# Reading the interface of a minibinder for an Aquibium chaperone

The starting design was an 85-residue helical minibinder directed at a type III secretion system chaperone from Aquibium.

Target sequence: MDAGQTIRTLATKLGLSDTAFDADGRLTIELGRGAVLYAARLDDHVVEWSVPLPDIDFADPAMMWVMLEANLLGSGTGAGRLAVDGDHAAFFCERWVVRGMDEKETERRFDEMAAVAAYWLGEGADLLMEKAEQRRLRGARDAAPPAAGEEMLVMRA

Starting binder: PYEGLVKTVERAHKRSKDVAEENPDLSRQNQALMAKFFKAVANAPDGSEEDHKKVMKHFKRVRKFMRENLGTPASIAAAVAAGRR

Modelled complex:
Amino acid sequence: MDAGQTIRTLATKLGLSDTAFDADGRLTIELGRGAVLYAARLDDHVVEWSVPLPDIDFADPAMMWVMLEANLLGSGTGAGRLAVDGDHAAFFCERWVVRGMDEKETERRFDEMAAVAAYWLGEGADLLMEKAEQRRLRGARDAAPPAAGEEMLVMRA
Amino acid sequence: PYEGLVKTVERAHKRSKDVAEENPDLSRQNQALMAKFFKAVANAPDGSEEDHKKVMKHFKRVRKFMRENLGTPASIAAAVAAGRR
Repeated sequence: MDAGQTIRTLATKLGLSDTAFDADGRLTIELGRGAVLYAARLDDHVVEWSVPLPDIDFADPAMMWVMLEANLLGSGTGAGRLAVDGDHAAFFCERWVVRGMDEKETERRFDEMAAVAAYWLGEGADLLMEKAEQRRLRGARDAAPPAAGEEMLVMRA
Repeated sequence: PYEGLVKTVERAHKRSKDVAEENPDLSRQNQALMAKFFKAVANAPDGSEEDHKKVMKHFKRVRKFMRENLGTPASIAAAVAAGRR
């Protein structure tokens, strides 16, 4: 299929009428409660999906580290990735090469992508926020002056 | 020190406004969980390990309630799955 057929297949599956790329090759699917799915046609056979992650605050280095760690493990992001834009907004992104995909493969791949995106919209975002806060707390404790009677530190694990 | 968590809870509350208005019992329960979370944050100015654990406990509780009852981001999978089931 091409990118346009891919979107038509998914629109039919999702019960969405009048869903197609606009003149700029962009599409927005509102999923309710502020959840949004973007598609961009990069060419006739390549679609870039992106899902804003509004619960992730990427304004500081602690969150940056935690997101990079999540990408390195791979299994948390499936075939996609966590990303940020120039305004520090966080996204889950996945690129599709749709050449040779049939309807069954398209639907299967969308279900897999949607499950990973849903994780990062919910539990995954909360986990990243928890890990980032733990790094901030550790950073604050490490900046405190050493206790009196220091301090040639014994080896630590 | 917990500004990101506070913003997350506040943004989720705003997104759930319509469902909460239609469901007064869920709204009251959510506000009670939010109050416990905000109180834990207010009582943790120095970030002791025990205070941090209380903040995280209440954060997880209010966020779980929001996801399950007020249609926060976890419902995107349900919306997608409804077309499959």

All structures and binding effects described here were predicted by computer, not measured in a laboratory.

Binder helices 1 and 3 faced a largely acidic surface, forming salt bridges with the target's Asp55, Asp57, Glu123, Asp126 and Glu130. Helix 4 lay against a hydrophobic patch formed by target Leu14, Leu31, Ala118 and Leu121. Each design below mutated the parent, meaning the best binder up to that point, and was compared with it.

## 1. Positions 2 and 59

With asparagine in place of Tyr2 and tryptophan in place of Phe59, the modelled interface deteriorated sharply. The original rings had rested on target Glu133 and Asp126, respectively. The mutant could not be placed reliably on the target, so neither mutation could be singled out.

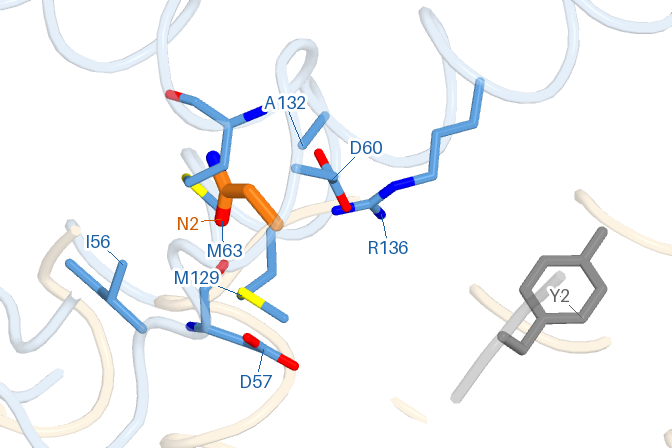
Asparagine in place of Tyr2, overlaid on the parent's pose near target Asp57, Asp60 and Arg136, with the old side chain gray, the new orange and target residues blue. Only one of the repeated predictions is pictured each time, with dashes for its possible hydrogen bonds; a bond that most other predictions lack is treated as absent in the text.

## 2. Position 70

Arginine in place of Leu70, in helix 3, made the modelled interface deteriorate, leaving the binding pose uncertain. The leucine had only grazed target Arg33. Charge may be unwelcome here, but so marginal a contact explained little.

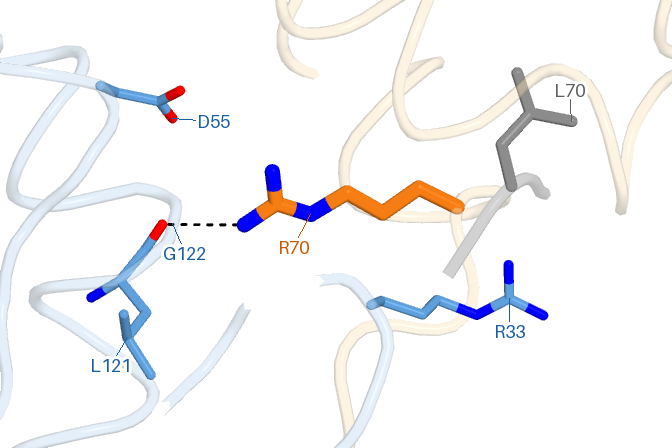
Arginine in place of Leu70, with target Arg33, Asp55 and Leu121.

## 3. Position 63

A steep deterioration of the modelled interface followed from leucine in place of Arg63. From helix 3, the arginine had bridged two target carboxylates, Asp55 and Asp126. Leucine can pair with neither, which probably explains why no dependable pose emerged.

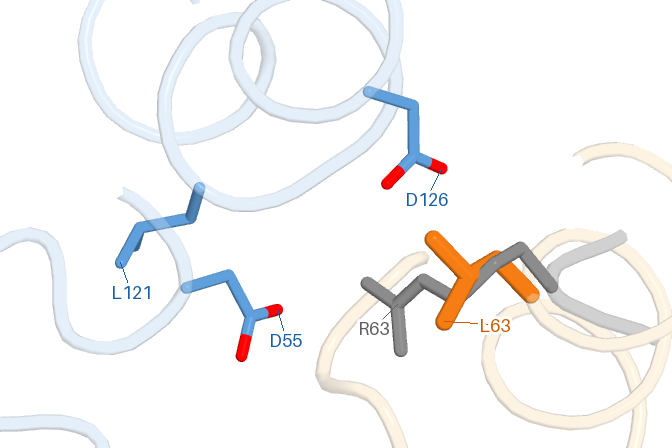
Leucine in place of Arg63, overlaid on the parent's pose beside target Asp55 and Asp126.

## 4. Positions 4 and 52

Arginine in place of Gly4, together with phenylalanine in place of His52, improved the modelled interface greatly. In helix 1, where glycine had hardly reached the target, arginine formed a salt bridge with target Asp60 and lay against Arg136 despite their like charges. In helix 3, phenylalanine kept histidine's contacts with target Glu133 and Leu137 and added Glu130 and Gln134. Its nonpolar ring plausibly suited the leucine and the carbon stems of those polar side chains.

Binder Thr8 and Phe59 also gained contact with target Met129. The two mutations shared the credit, and this design became the parent.

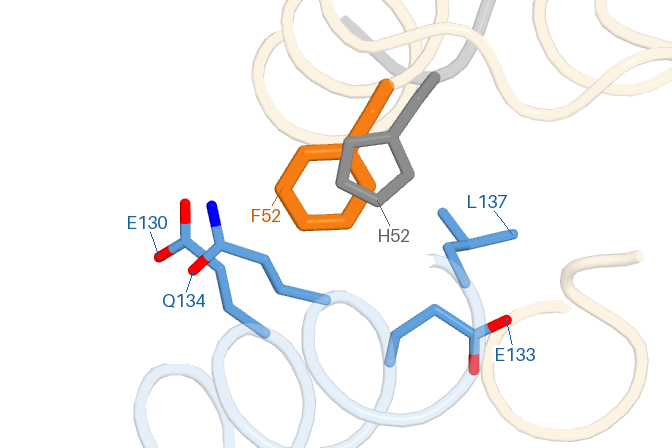
Phenylalanine in place of His52, with target Glu130, Glu133, Gln134 and Leu137.

## 5. Position 43

Glycine in place of Asn43 left the modelled interface essentially unchanged. Neither residue at this helix 2 position made lasting contact with the target, and the parent was retained.

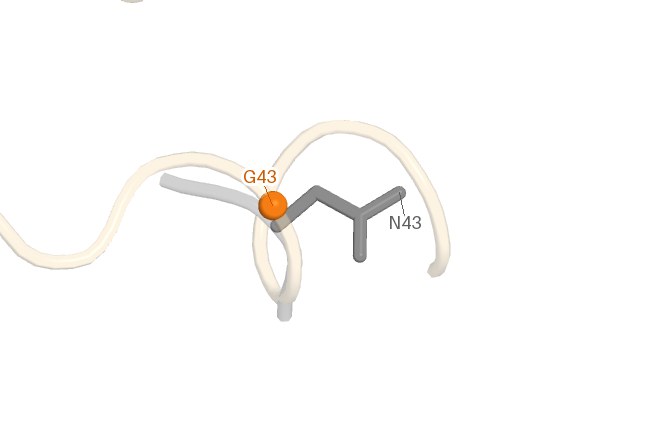
Glycine in place of Asn43, with no target residue near enough to draw.

## 6. Position 77

The modelled interface improved with leucine in place of Ala77. Alanine had made no persistent contact, whereas leucine reached from helix 4 to target Ala114, Ala118 and Leu121, apparently filling spare room on the hydrophobic patch. Elsewhere, binder Asp18 gained a salt bridge to target Arg33, while binder Arg11 lost one to Asp57. This design became the parent.

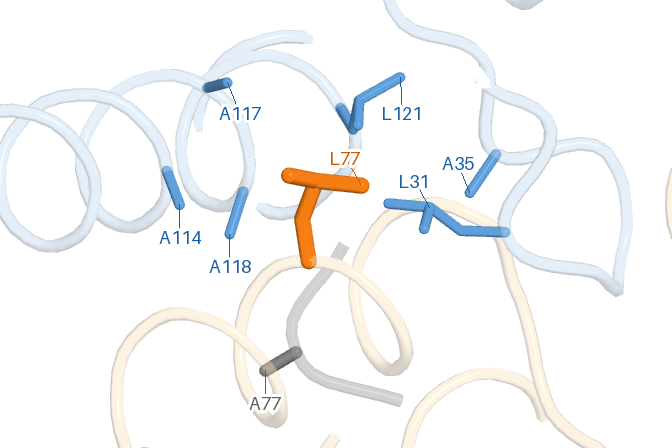
Leucine in place of Ala77, with target Ala114, Ala118 and Leu121.

## 7. Position 19

With leucine in place of Val19, the modelled interface held level. The longer side chain in helix 1 leaned on target Arg33, which valine had merely brushed. However, binder Asp18 and Glu49 lost their salt bridges to target Arg33 and Arg141, perhaps cancelling the gain. Valine stayed.

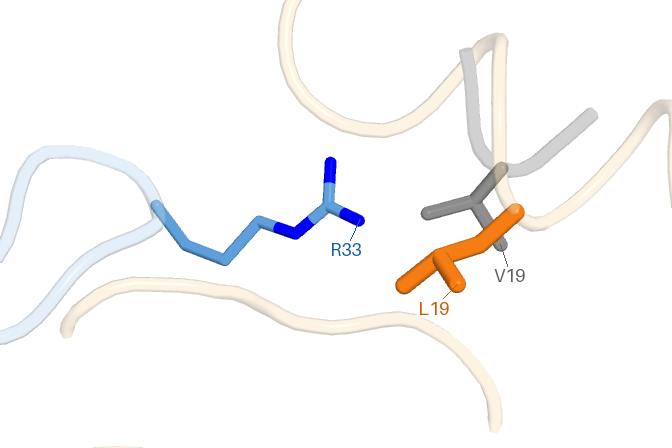
Leucine in place of Val19, beside target Arg33.

## 8. Position 77

Valine in place of Leu77 made little difference to the modelled interface. It still touched target Ala114, Ala118 and Leu121, suggesting that either branched side chain could cover the patch. The parent kept leucine.

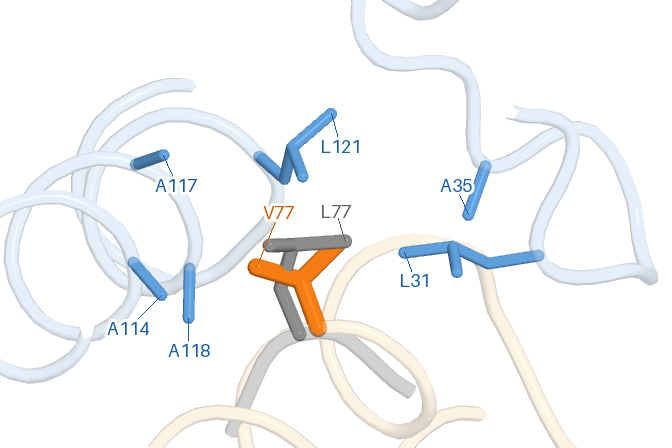
Valine in place of Leu77, with target Ala114, Ala118 and Leu121.

## 9. Positions 52 and 85

Leucine in place of Phe52 and methionine in place of Arg85 made the modelled interface deteriorate severely, with no trustworthy pose. The ring had spanned target Glu130, Glu133, Gln134 and Leu137, whereas the terminal arginine had only skimmed Leu14 and Leu31. Losing the ring was thus the likelier cause, though it was not tested alone.

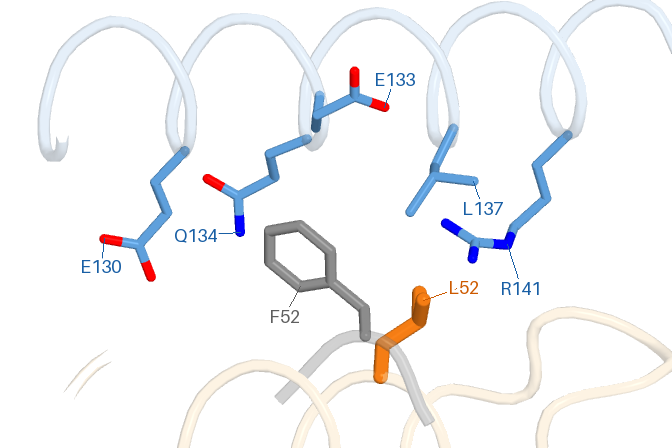
Leucine in place of Phe52, overlaid on the parent's pose near target Glu133, Gln134 and Leu137.

## 10. Positions 4 and 8

The modelled interface was much the same with lysine in place of Arg4 and isoleucine in place of Thr8. In this parent, arginine paired with both target Asp57 and Asp60; lysine kept only the Asp57 bridge. Isoleucine, like threonine, sat against target Asp55 and Met129. One positive charge and one branched side chain seemed sufficient, but neither mutation was adopted.

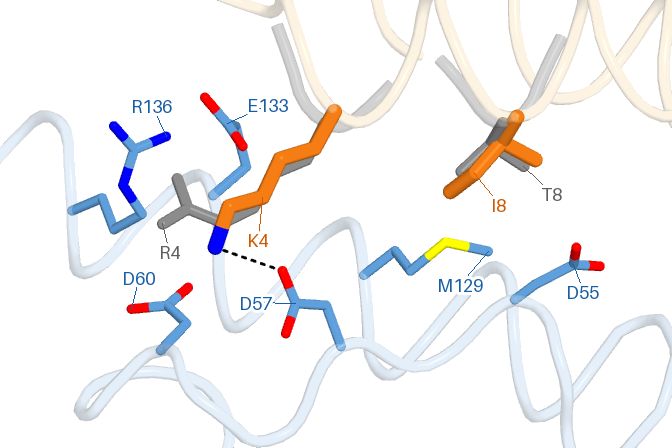
Lysine in place of Arg4 and isoleucine in place of Thr8, with target Asp55, Asp57, Asp60 and Met129.

## 11. Positions 63 and 67

With tryptophan in place of Arg63 and histidine in place of Arg67, the modelled interface deteriorated. Tryptophan covered target Asp55, Asp126 and Met129 and hydrogen-bonded to the Gly122 backbone, while histidine retained contact with Gly122. Yet the arginines' salt bridges to Asp55 and Asp126 were gone. As design 3 also suggested, packing seemed a poor substitute for positive charge here.

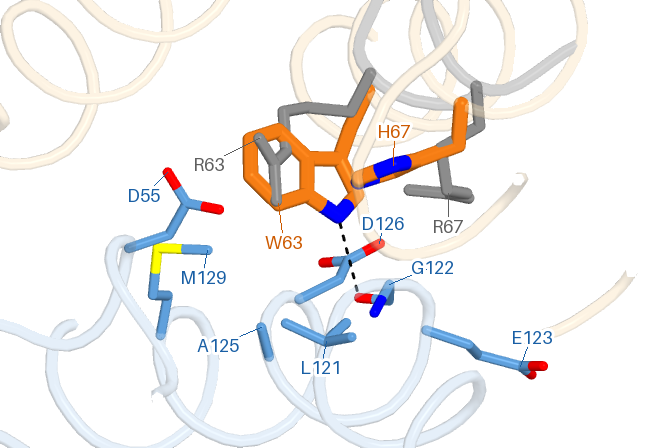
Tryptophan in place of Arg63 and histidine in place of Arg67, with target Asp55, Gly122 and Asp126.

## 12. Position 73

Glycine in place of Pro73 neither improved nor weakened the modelled interface appreciably. Early in helix 4, proline had nestled against target Arg33, Gly34, Ala35 and Leu121. Glycine gave up that packing for a main-chain hydrogen bond with Arg33, possibly an even trade. Proline was kept.

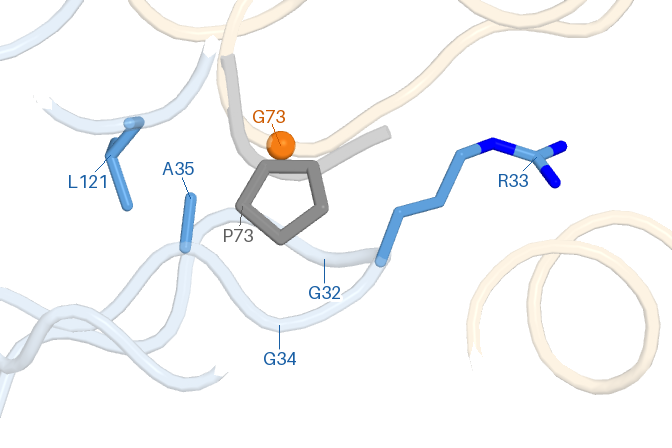
Glycine in place of Pro73, with target Arg33, Gly34, Ala35 and Leu121.

## 13. Positions 56 and 70

Phenylalanine in place of Met56 and glutamate in place of Leu70 brought a deterioration in the modelled interface. The ring added target Asp126 to methionine's contact with Glu130, but binder Lys60 lost its salt bridge to Glu130. Glutamate, like leucine, scarcely met target Arg33. Either the lost bridge or charge at position 70 could have been responsible.

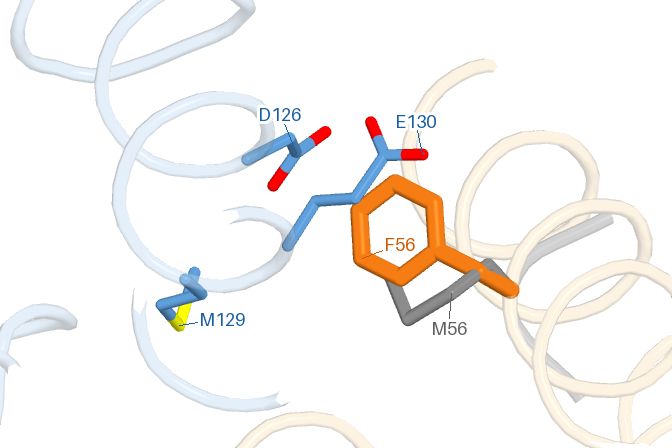
Phenylalanine in place of Met56, with target Asp126, Met129 and Glu130.

## 14. Positions 15 and 73

The modelled interface deteriorated with glutamine in place of Arg15 and isoleucine in place of Pro73. Position 15, in helix 1, lost its salt bridge to target Asp55 and its backbone hydrogen bond with Arg33. Isoleucine retained proline's packing except on Arg33, and binder Asp18 lost its bridge to that residue too. A looser hold on Arg33 was a plausible cause.

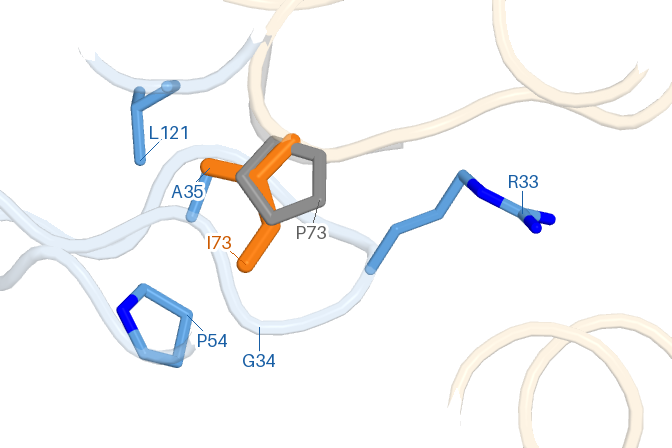
Isoleucine in place of Pro73, with target Arg33, Gly34, Ala35 and Leu121.

## 15. Positions 71 and 80

Aspartate in place of Gly71 and phenylalanine in place of Val80 left the modelled interface about where it was. The aspartate, in a loop, formed a salt bridge with target Arg33. Phenylalanine extended valine's contact with target Phe110 to Leu14, Leu16 and Leu31. The contacts did not explain the lack of benefit, and the parent stood.

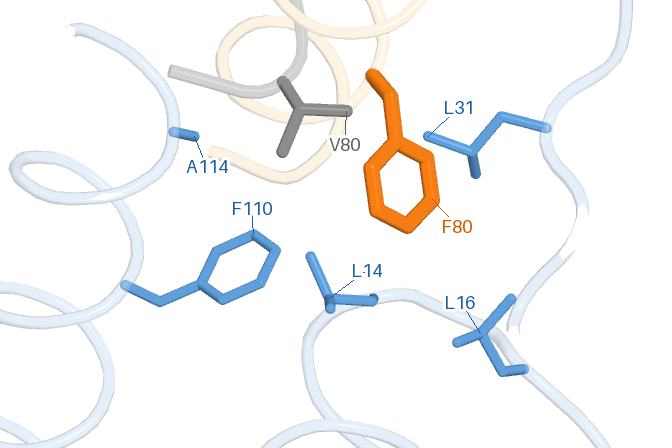
Phenylalanine in place of Val80, with target Leu14, Leu16, Leu31 and Phe110.

## 16. Position 15

With methionine in place of Arg15, the modelled interface showed no real change. The salt bridge to target Asp55 disappeared, but the backbone hydrogen bond with Arg33 survived. That bridge therefore seemed dispensable, and unlikely by itself to explain design 14. Arginine was retained.

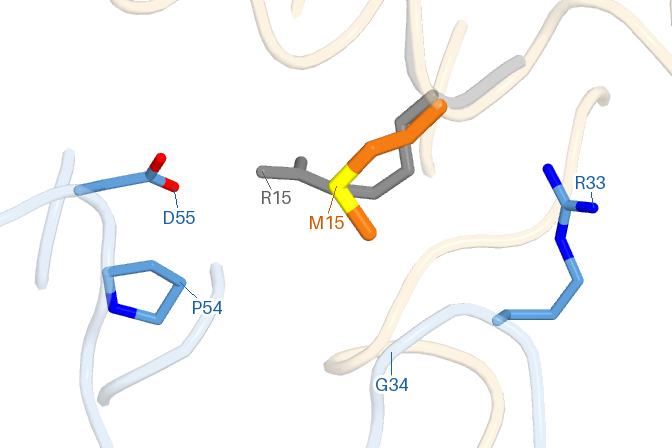
Methionine in place of Arg15, with target Arg33 and Asp55.

## What the predictions favored

Design 6 was the best overall, carrying arginine in place of Gly4, phenylalanine in place of His52 and leucine in place of Ala77. Its interface was confidently modelled and greatly improved over the starting one.

Final binder: PYERLVKTVERAHKRSKDVAEENPDLSRQNQALMAKFFKAVANAPDGSEEDFKKVMKHFKRVRKFMRENLGTPASILAAVAAGRR

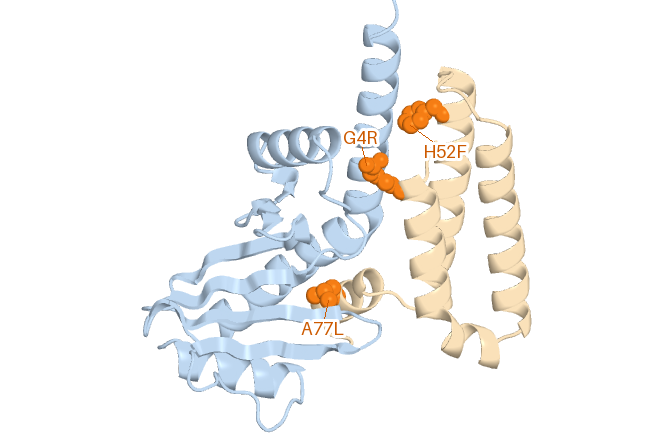
The final complex, with the target pale blue, the binder pale orange and the mutated side chains as orange spheres.

On the acidic surface, the predictions favored positive binder residues: above all Arg63 between target Asp55 and Asp126, probably supported by Arg67, Lys60 and arginine or lysine at position 4. They also favored an aromatic ring at binder position 52 beside target Leu137, and leucine or valine at 77 against target Ala114, Ala118 and Leu121. Binder positions 15, 19, 43 and 73 each tolerated a substitution.

The clearest things to avoid were removing the charge at binder position 63 and placing arginine at 70. Paired mutations also cautioned against shrinking Phe52 or replacing Tyr2 and Phe59 together. Extra contacts alone did not guarantee a better modelled interface.